# Editing a nanobody against a bacterial zinc ribbon protein

A tyrosine on one of the target's helices meets the starting nanobody in two ways, through side-chain packing and a hydrogen bond to its backbone. The target is a putative zinc ribbon domain-containing protein from bacteria. All structures here are modelled, so every binding effect is a prediction, not a measurement.

Target sequence: MADKCPSCGSCGMPLEKPEDFALGDVTRAYCRYCTDARGELLPYEQVLETNTRYYVQSQGITPDAATRLAQALLADMPAWRGRH

Starting nanobody: EVQLLESGGGLVQPGGSLRLSCAASGFTFSSYIMSWVRQAPGKGPEWVSGITKRGDEAYYAASVKGRFTISRDNSKNTLYLQMNSLRAEDTAVYYCARLHGGGYEGSRGPRGQGTLVTVSS

Folding the sequences together gives this model.
């Protein structure tokens, strides 16, 4: 499928370099930002907060919009679909 | 291959209007939150607006709210930005982009060449 290029199953981040992957391991389904030091998926609330913060800080998105867009982002991802 | 092609820019007087388009290909357009980002000469990128996958919610930077309207047509794989009441400070190259997770700069997928908007007397 056209959209099966490597991307994080939690947040959709393109996985372009080994360092983008959890533990630098290109076989993993999640990026390093969505996982802990052991490579395990973080709780939803932490992933939401992390992406909301990055939207504000890195993209300059307003805080309210960042929260809403991050929620919309995660809702359909494999890691979160049907859970929030 | 992901491709984004911006168009519709030009030279316009303050108070004028322009409509930008972004033609998307190489990915399932309706599966992505889309955004407009602009870059004025000598400045870093500035997020302008974002729109949900289905187009049912839209968000704007404070500097453009009330003047710009983002929209999308998923059947045509196209993103739009209607810009009204243009000001000199809106002068920039405008890019469309997929808005995705990942907090670190740099690796955000392709952008097109952008489309230049110049607001000048």
């Amino acid at each position: 499928m056209a959209d099966k290029c490597p991307s994080c199953g939690s947040c959709g981040m393109p996985l372009e370099k080994p360092e983008d992957f959890a533990l630098g391991d290109v076989t993993r389904a999640y990026c390093r930002y969505c996982t802990d030091a052991r490579g395990e998926l973080l709780p939803y609330e932490q992933v939401l907060e992390t992406n909301t913060r990055y939207y504000v800080q890195s993209q300059g998105i307003t805080p309210d919009a960042a929260t809403r867009l991050a929620q919309a982002l995660l809702a359909d991802m494999p890691a979160w679909r049907g859970r929030h | 291959e992901v491709q984004l092609l911006e168009s519709g820019g030009g030279l316009v007087q303050p108070g004028g209007s322009l409509r930008l388009s972004c033609a998307a290909s190489g990915f399932t357009f309706s599966s992505y939150i889309m955004s407009w980002v602009r870059q004025a000469p000598g400045k870093g990128p500035e997020w302008v607006s974002g729109i949900t996958k289905r187009g049912d919610e839209a968000y704007y930077a404070a500097s453009v709210k009330g003047r710009f309207t983002i929209s999308r047509d998923n059947s045509k794989n196209t993103l739009y930005l209607q810009m009204n009441s243009l000001r000199a400070e809106d002068t920039a190259v405008y890019y469309c982009a997929r808005l995705h997770g990942g907090g670190y700069e740099g690796s955000r997928g392709p952008r097109g060449q952008g489309t230049l908007v110049t607001v000048s007397s």

Numbering runs sequentially along each chain and follows no antibody scheme. The tyrosine is target Tyr55, contacted by Leu99 and His100 in the binder's CDR3 loop. Binder Ile33, Trp47 and Tyr59 cover a largely nonpolar target patch that includes Ile61, Ala65, Leu69, Ala72 and Leu73. Each step edits the running best, initially the starting nanobody, and edits carry forward only when predicted binding improves.

## 1. Position 101

Problem: True or false: compared with the running best, isoleucine in place of Gly101 changes predicted binding very little.

Solution: False; predicted binding deteriorates. This CDR3 glycine makes a backbone-to-backbone hydrogen bond with target Cys11. Isoleucine loses it and presses against Cys11, Met13 and Asn51, suggesting that a bulky side chain disturbs the loop's fit here.

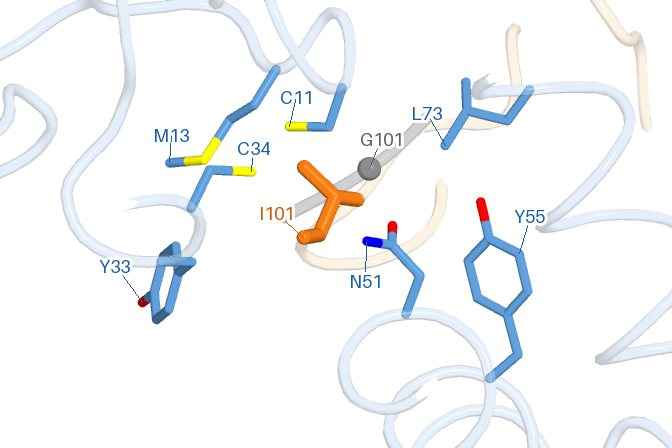
Isoleucine (orange) in place of binder Gly101 (gray), with target residues including Cys11, Met13 and Asn51 in blue. The close-ups each come from a single predicted structure, whose polar contacts are dashed; the discussion ignores those that don't recur across predictions.

## 2. Position 102

Problem: Does asparagine in place of Gly102 hurt binding?

Solution: No, predicted binding is essentially unchanged. This CDR3 position keeps its backbone hydrogen bond to target Asn51 and adds packing against Tyr33. Binder Tyr104 also gains contacts with target Met13, Pro14 and Glu16. There seems to be room for a side chain, though this small polar one brings no net benefit.

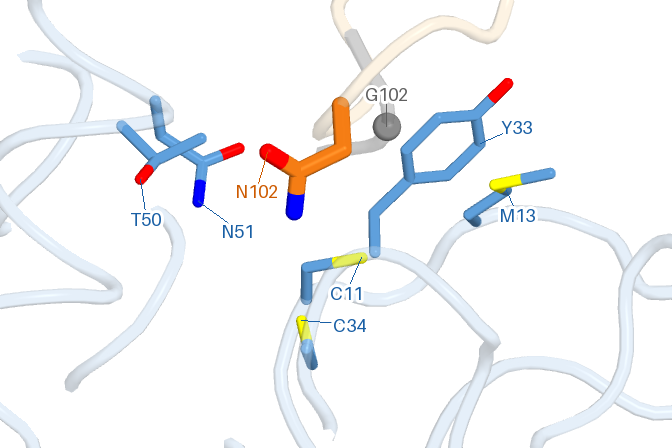
Asparagine in place of Gly102, near target Tyr33, Thr50 and Asn51.

## 3. Position 101

Problem: Will phenylalanine in place of Gly101 let the binder engage the target more strongly?

Solution: No, less strongly in the model. The ring lies against target Cys11 and Asn51, and the backbone bond to Cys11 disappears. Branched and aromatic side chains both fare poorly, so glycine's small size or flexibility probably matters.

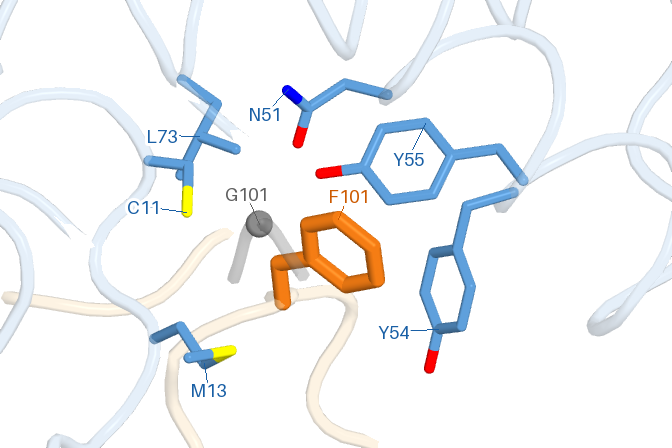
Phenylalanine in place of Gly101, near target Cys11, Asn51 and Tyr55.

## 4. Position 107

Problem: Is there any binding penalty from alanine in place of Ser107?

Solution: None is predicted, and no bonus either. Neither residue keeps a lasting contact with the target, so this CDR3 hydroxyl appears dispensable.

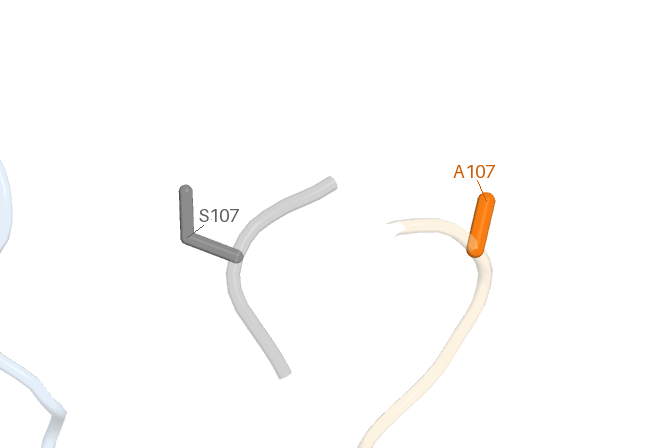
Alanine in place of Ser107, with the old binder overlaid on the new pose and no target residue close enough to draw.

## 5. Positions 53 and 107

Problem: With asparagine in place of Lys53 and threonine in place of Ser107, is binding stronger or weaker?

Solution: Neither; it is predicted to be about equal. In CDR2, Lys53 only grazes target Ala72, Leu73 and Asp76, whereas asparagine hydrogen-bonds to Asp76. Binder Arg54 gains a salt bridge to that aspartate, and binder Thr52 meets target Ala72. Position 107 stays out of contact. The new polar bonds may merely repay the cost of displacing water.

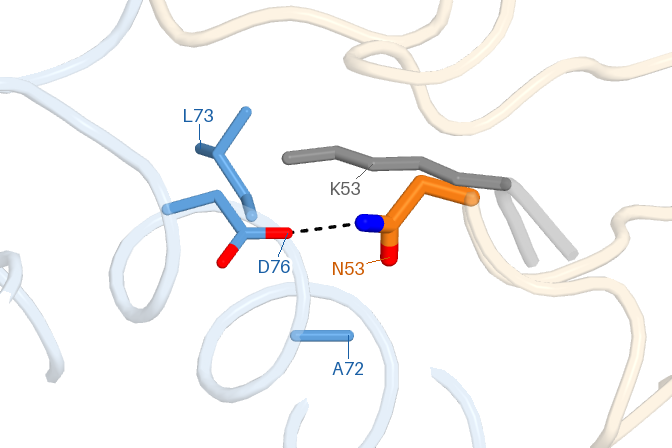
Asparagine in place of Lys53, near target Ala72, Leu73 and Asp76.

## 6. Positions 33 and 59

Problem: True or false: leucine in place of Ile33, with phenylalanine in place of Tyr59, changes binding very little.

Solution: False; predicted binding improves, and both edits enter the running best. In CDR1, leucine covers target Leu69, Ala72 and Leu73, as isoleucine does. In CDR2, phenylalanine keeps tyrosine's contacts with target Ala65, Arg68 and Leu69. Binder Glu57 gains a salt bridge to Arg68, while binder Gly102 loses its bond to target Asn51. The pair may fit this mostly nonpolar surface better, but this step cannot divide the credit.

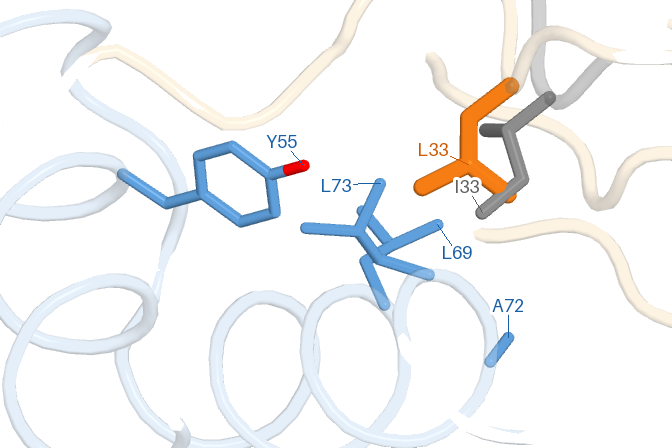
Leucine in place of Ile33, near target Leu69, Ala72 and Leu73.

## 7. Position 109

Problem: Does aspartate in place of Gly109 hurt binding?

Solution: No, it is predicted to help, and Asp109 carries forward. Neither residue steadily touches the target, so direct contacts do not explain the gain. Elsewhere in CDR3, Gly102 recovers its bond to target Asn51, Tyr104 settles against target Met13 and Pro14, and Gly101 loses its bond to target Cys11. Aspartate may act by reshaping the loop.

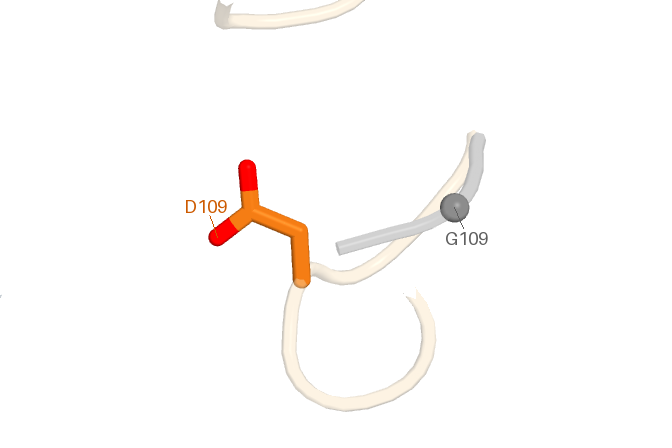
Aspartate in place of Gly109, with the old binder overlaid on the new pose and no target residue close enough to draw.

## 8. Position 104

Problem: Will methionine in place of Tyr104 let the binder engage more strongly?

Solution: No, the prediction is weaker binding. This CDR3 tyrosine rests against target Met13, Pro14 and Glu16 and hydrogen-bonds to Glu16. Methionine only brushes a different patch, and binder His100 loses its bond to target Tyr55. New contacts, including a salt bridge from binder Glu105 to target Arg32, apparently cannot replace the ring and hydroxyl.

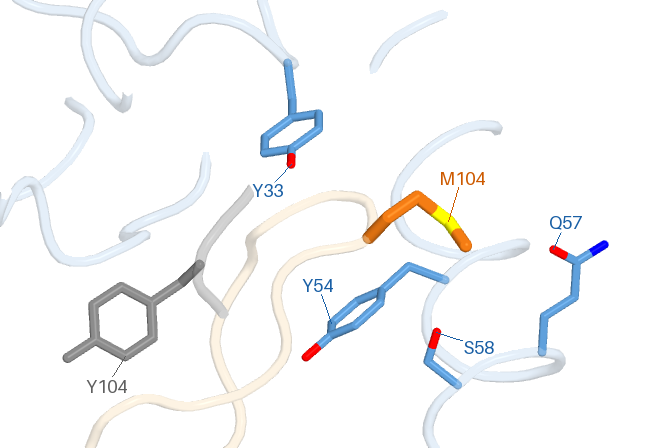
Methionine in place of Tyr104, with the old binder overlaid on the new pose, near target Tyr33, Tyr54, Gln57 and Ser58.

## 9. Positions 52 and 57

Problem: Any binding penalty from aspartate in place of Thr52 plus tyrosine in place of Glu57?

Solution: Yes, a large predicted penalty. In the running best, these CDR2 residues supply packing against target Ala72 and the salt bridge to Arg68, respectively. The variant cannot be placed reliably, so its contacts are unknown. Putting charge beside alanine or removing the bridge could each be costly.

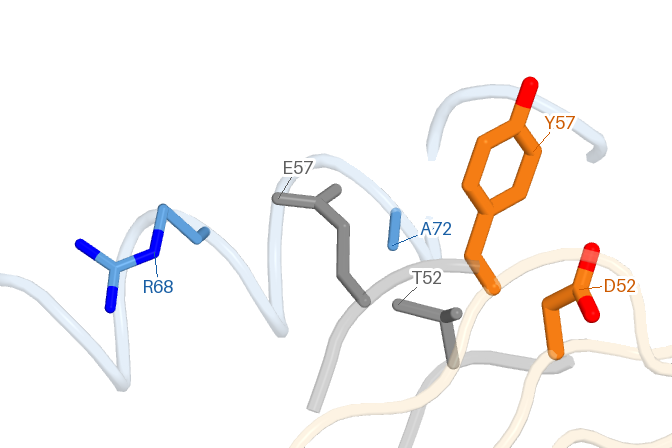
Aspartate in place of Thr52 and tyrosine in place of Glu57, with target Arg68 and Ala72.

## 10. Position 100

Problem: Pick the word for binding with valine in place of His100: stronger or weaker?

Solution: Neither; the two are about equal in the model. Histidine touches target Pro14 and bonds through its backbone to Tyr55. Valine trades these for packing against Met13, and binder Leu99 loses contact with target Gln59. The new nonpolar contact may offset the losses. His100 stays.

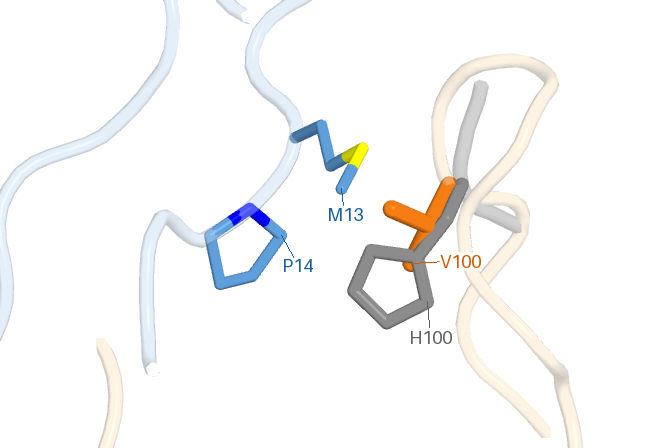
Valine in place of His100, near target Met13 and Pro14.

## 11. Position 102

Problem: True or false: phenylalanine in place of Gly102 changes binding very little.

Solution: False; predicted binding improves, and Phe102 joins the running best. The backbone bond to target Asn51 survives, while the ring nestles against Tyr33, Thr50 and Tyr54. Asparagine in step 2 packs only against Tyr33, so the benefit plausibly comes from covering more of this aromatic patch with a nonpolar ring.

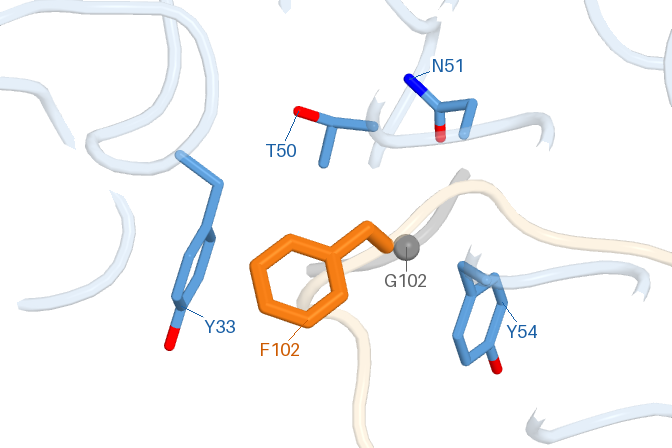
Phenylalanine in place of Gly102, among target Tyr33, Thr50, Asn51 and Tyr54.

## 12. Position 59

Problem: Does tyrosine in place of Phe59 hurt binding?

Solution: Yes, it hurts predicted binding. Both rings contact target Ala65, Arg68 and Leu69, but with tyrosine, binder Glu57 loses its salt bridge to Arg68. This reversal isolates one edit from step 6 and supports a contribution from Phe59. The extra hydroxyl may disturb the neighboring charge pair.

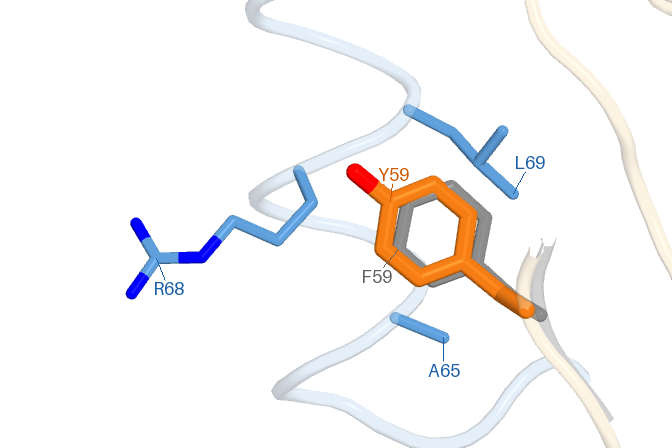
Tyrosine in place of Phe59, near target Ala65, Arg68 and Leu69.

## 13. Positions 100 and 104

Problem: Will isoleucine in place of His100 and valine in place of Tyr104 strengthen binding?

Solution: No, predicted binding is far weaker. Isoleucine still touches target Pro14 but lacks the backbone bond to Tyr55. Valine reaches only Met13, giving up Pro14 and Glu16, and binder Thr52 leaves target Ala72. Steps 8 and 10 make the missing tyrosine the likelier cause, though neither edit is tested alone.

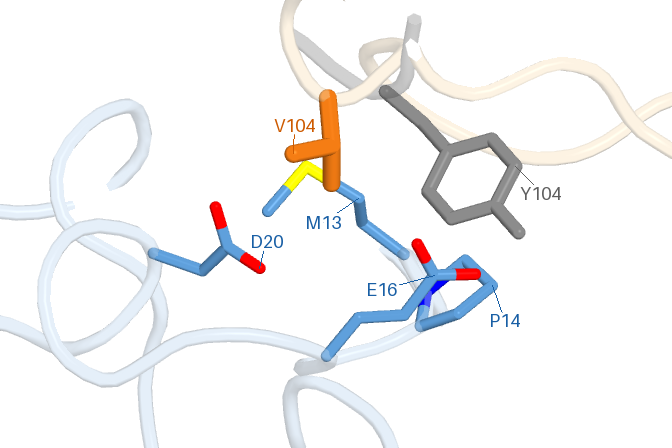
Valine in place of Tyr104, with target Met13, Pro14 and Glu16.

## 14. Position 104

Problem: Any binding penalty from histidine in place of Tyr104?

Solution: Yes, a penalty is predicted. The smaller ring keeps target Met13 and Pro14 but loses both packing and hydrogen bonding with Glu16. Binder Arg108 also loses its salt bridge to Glu16, and binder His100 leaves Pro14. Gains elsewhere, including a bridge from binder Lys53 to target Asp76, do not compensate. Tyrosine's reach appears to matter.

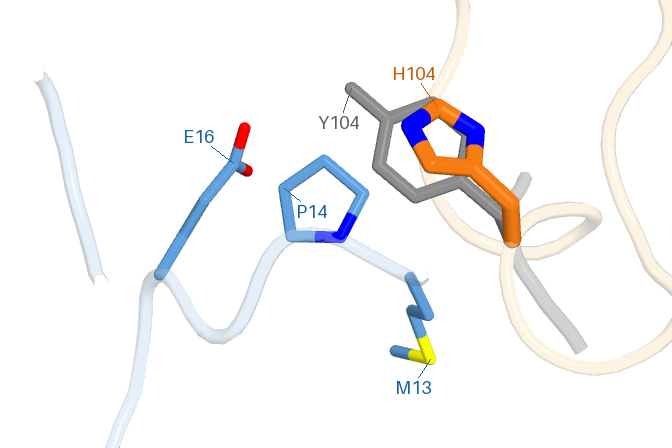
Histidine in place of Tyr104, near target Met13, Pro14 and Glu16.

## 15. Position 28

Problem: Which word fits binding with glutamine in place of Thr28: stronger or weaker?

Solution: Neither; computed binding is about equal. This CDR1 threonine hydrogen-bonds to target Asp3, which glutamine hardly contacts. That bond, near the end of the target chain, seems to contribute little.

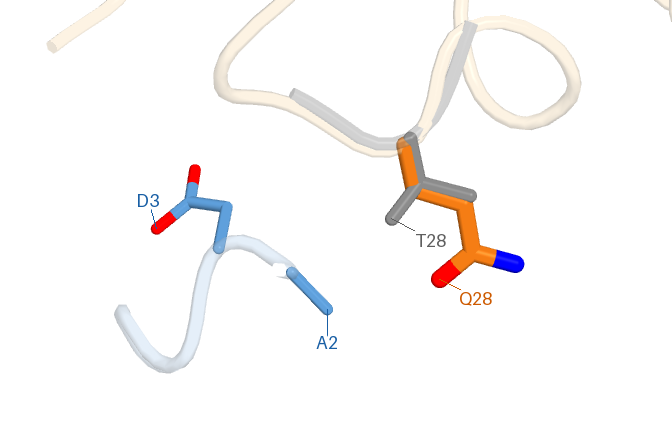
Glutamine in place of Thr28, near target Ala2 and Asp3.

## 16. Positions 101 and 103

Problem: True or false: aspartate in place of Gly101, with methionine in place of Gly103, changes binding very little.

Solution: False; predicted binding deteriorates sharply. Gly101 skims target Asn51, Tyr54, Tyr55 and Leu73, while Gly103 skims Met13 and Tyr33. The variant has no dependable pose from which to read contacts. Crowding of CDR3 would fit steps 1 and 3, but either edit could be responsible.

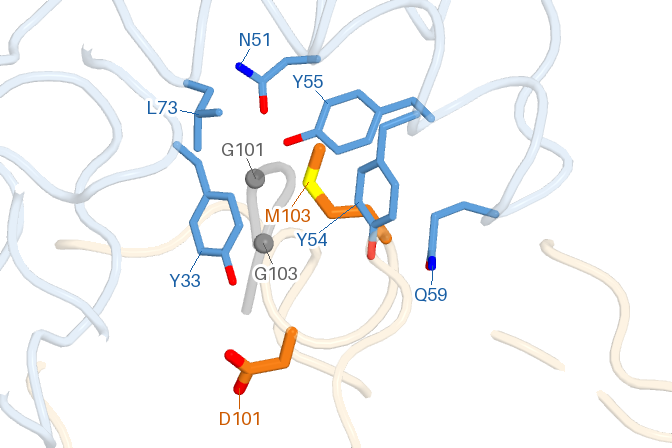
Aspartate in place of Gly101 and methionine in place of Gly103, overlaid on the earlier design's pose near target Tyr33, Asn51, Tyr54 and Tyr55.

## 17. Positions 100 and 108

Problem: Does glycine in place of His100, with phenylalanine in place of Arg108, hurt binding?

Solution: Yes, predicted binding suffers greatly. Glycine keeps the backbone bond to target Tyr55 but loses Pro14. In CDR3, Arg108 forms salt bridges with target Glu16 and Asp20, despite the nearby positive Lys17; phenylalanine finds no stable partner. Binder Tyr104 also loses Glu16, although binder Lys53 gains a bridge to target Asp76. Lost charge pairing and a looser loop are both plausible causes.

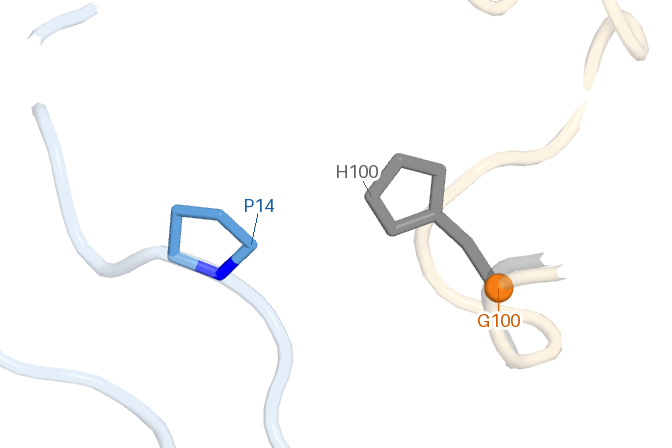
Glycine in place of His100, beside target Pro14.

## 18. Position 103

Problem: Will glutamate in place of Gly103 let the binder engage more strongly?

Solution: No, far less strongly in the model. Glutamate turns a glancing contact with target Met13 into packing, but binder Tyr104 loses Met13 and its hydrogen bond to Glu16. Binder Leu33 also loses target Ala72. A long, charged side chain here seems to displace more useful contacts.

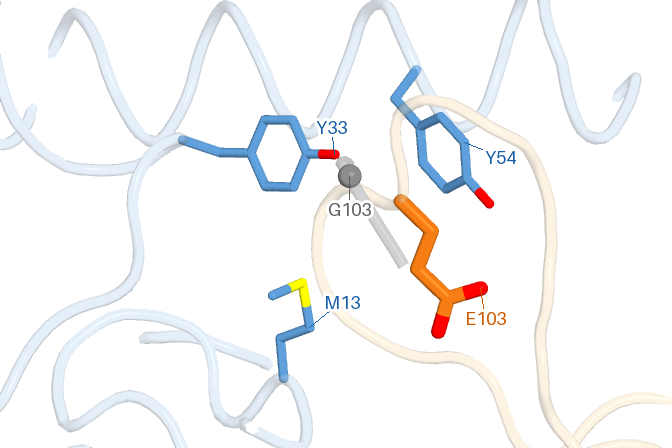
Glutamate in place of Gly103, near target Met13, Tyr33 and Tyr54.

## What this target wants from a binder

The overall best is the design from step 11, carrying Leu33, Phe59, Phe102 and Asp109. It is predicted to bind far better than the starting nanobody, with a confidently modelled interface.

Final sequence: EVQLLESGGGLVQPGGSLRLSCAASGFTFSSYLMSWVRQAPGKGPEWVSGITKRGDEAFYAASVKGRFTISRDNSKNTLYLQMNSLRAEDTAVYYCARLHGFGYEGSRDPRGQGTLVTVSS

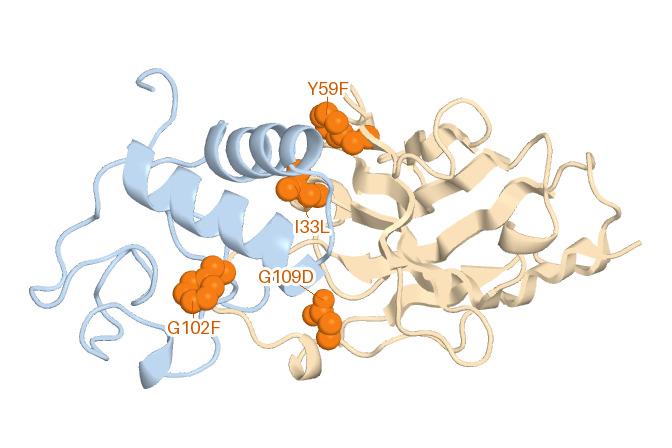
The final complex, with the target pale blue, the binder pale orange and side chains that differ from the start as orange spheres.

Against the target's helices, the predictions favor nonpolar packing from binder Leu33, Trp47, Phe59 and Leu99, with Glu57 pairing with target Arg68. Phenylalanine outperforms tyrosine at 59, while leucine's own advantage at 33 remains untested.

In CDR3, they favor glycines at 101 and 103 flanking an aromatic ring at 102, which meets target Tyr33 and Tyr54. Position 104 prefers tyrosine, spanning target Met13, Pro14 and Glu16. Binder Arg108 complements target Glu16 and Asp20, and binder Asp109 appears to help indirectly. Positions 28, 53 and 107 tolerate the replacements tried, and 100 accepts valine.

The predictions argue against bulk at 101, glutamate at 103 and giving up Tyr104. They also disfavor the paired edits at 52 and 57 and at 100 and 108, although the blame within each pair is unresolved.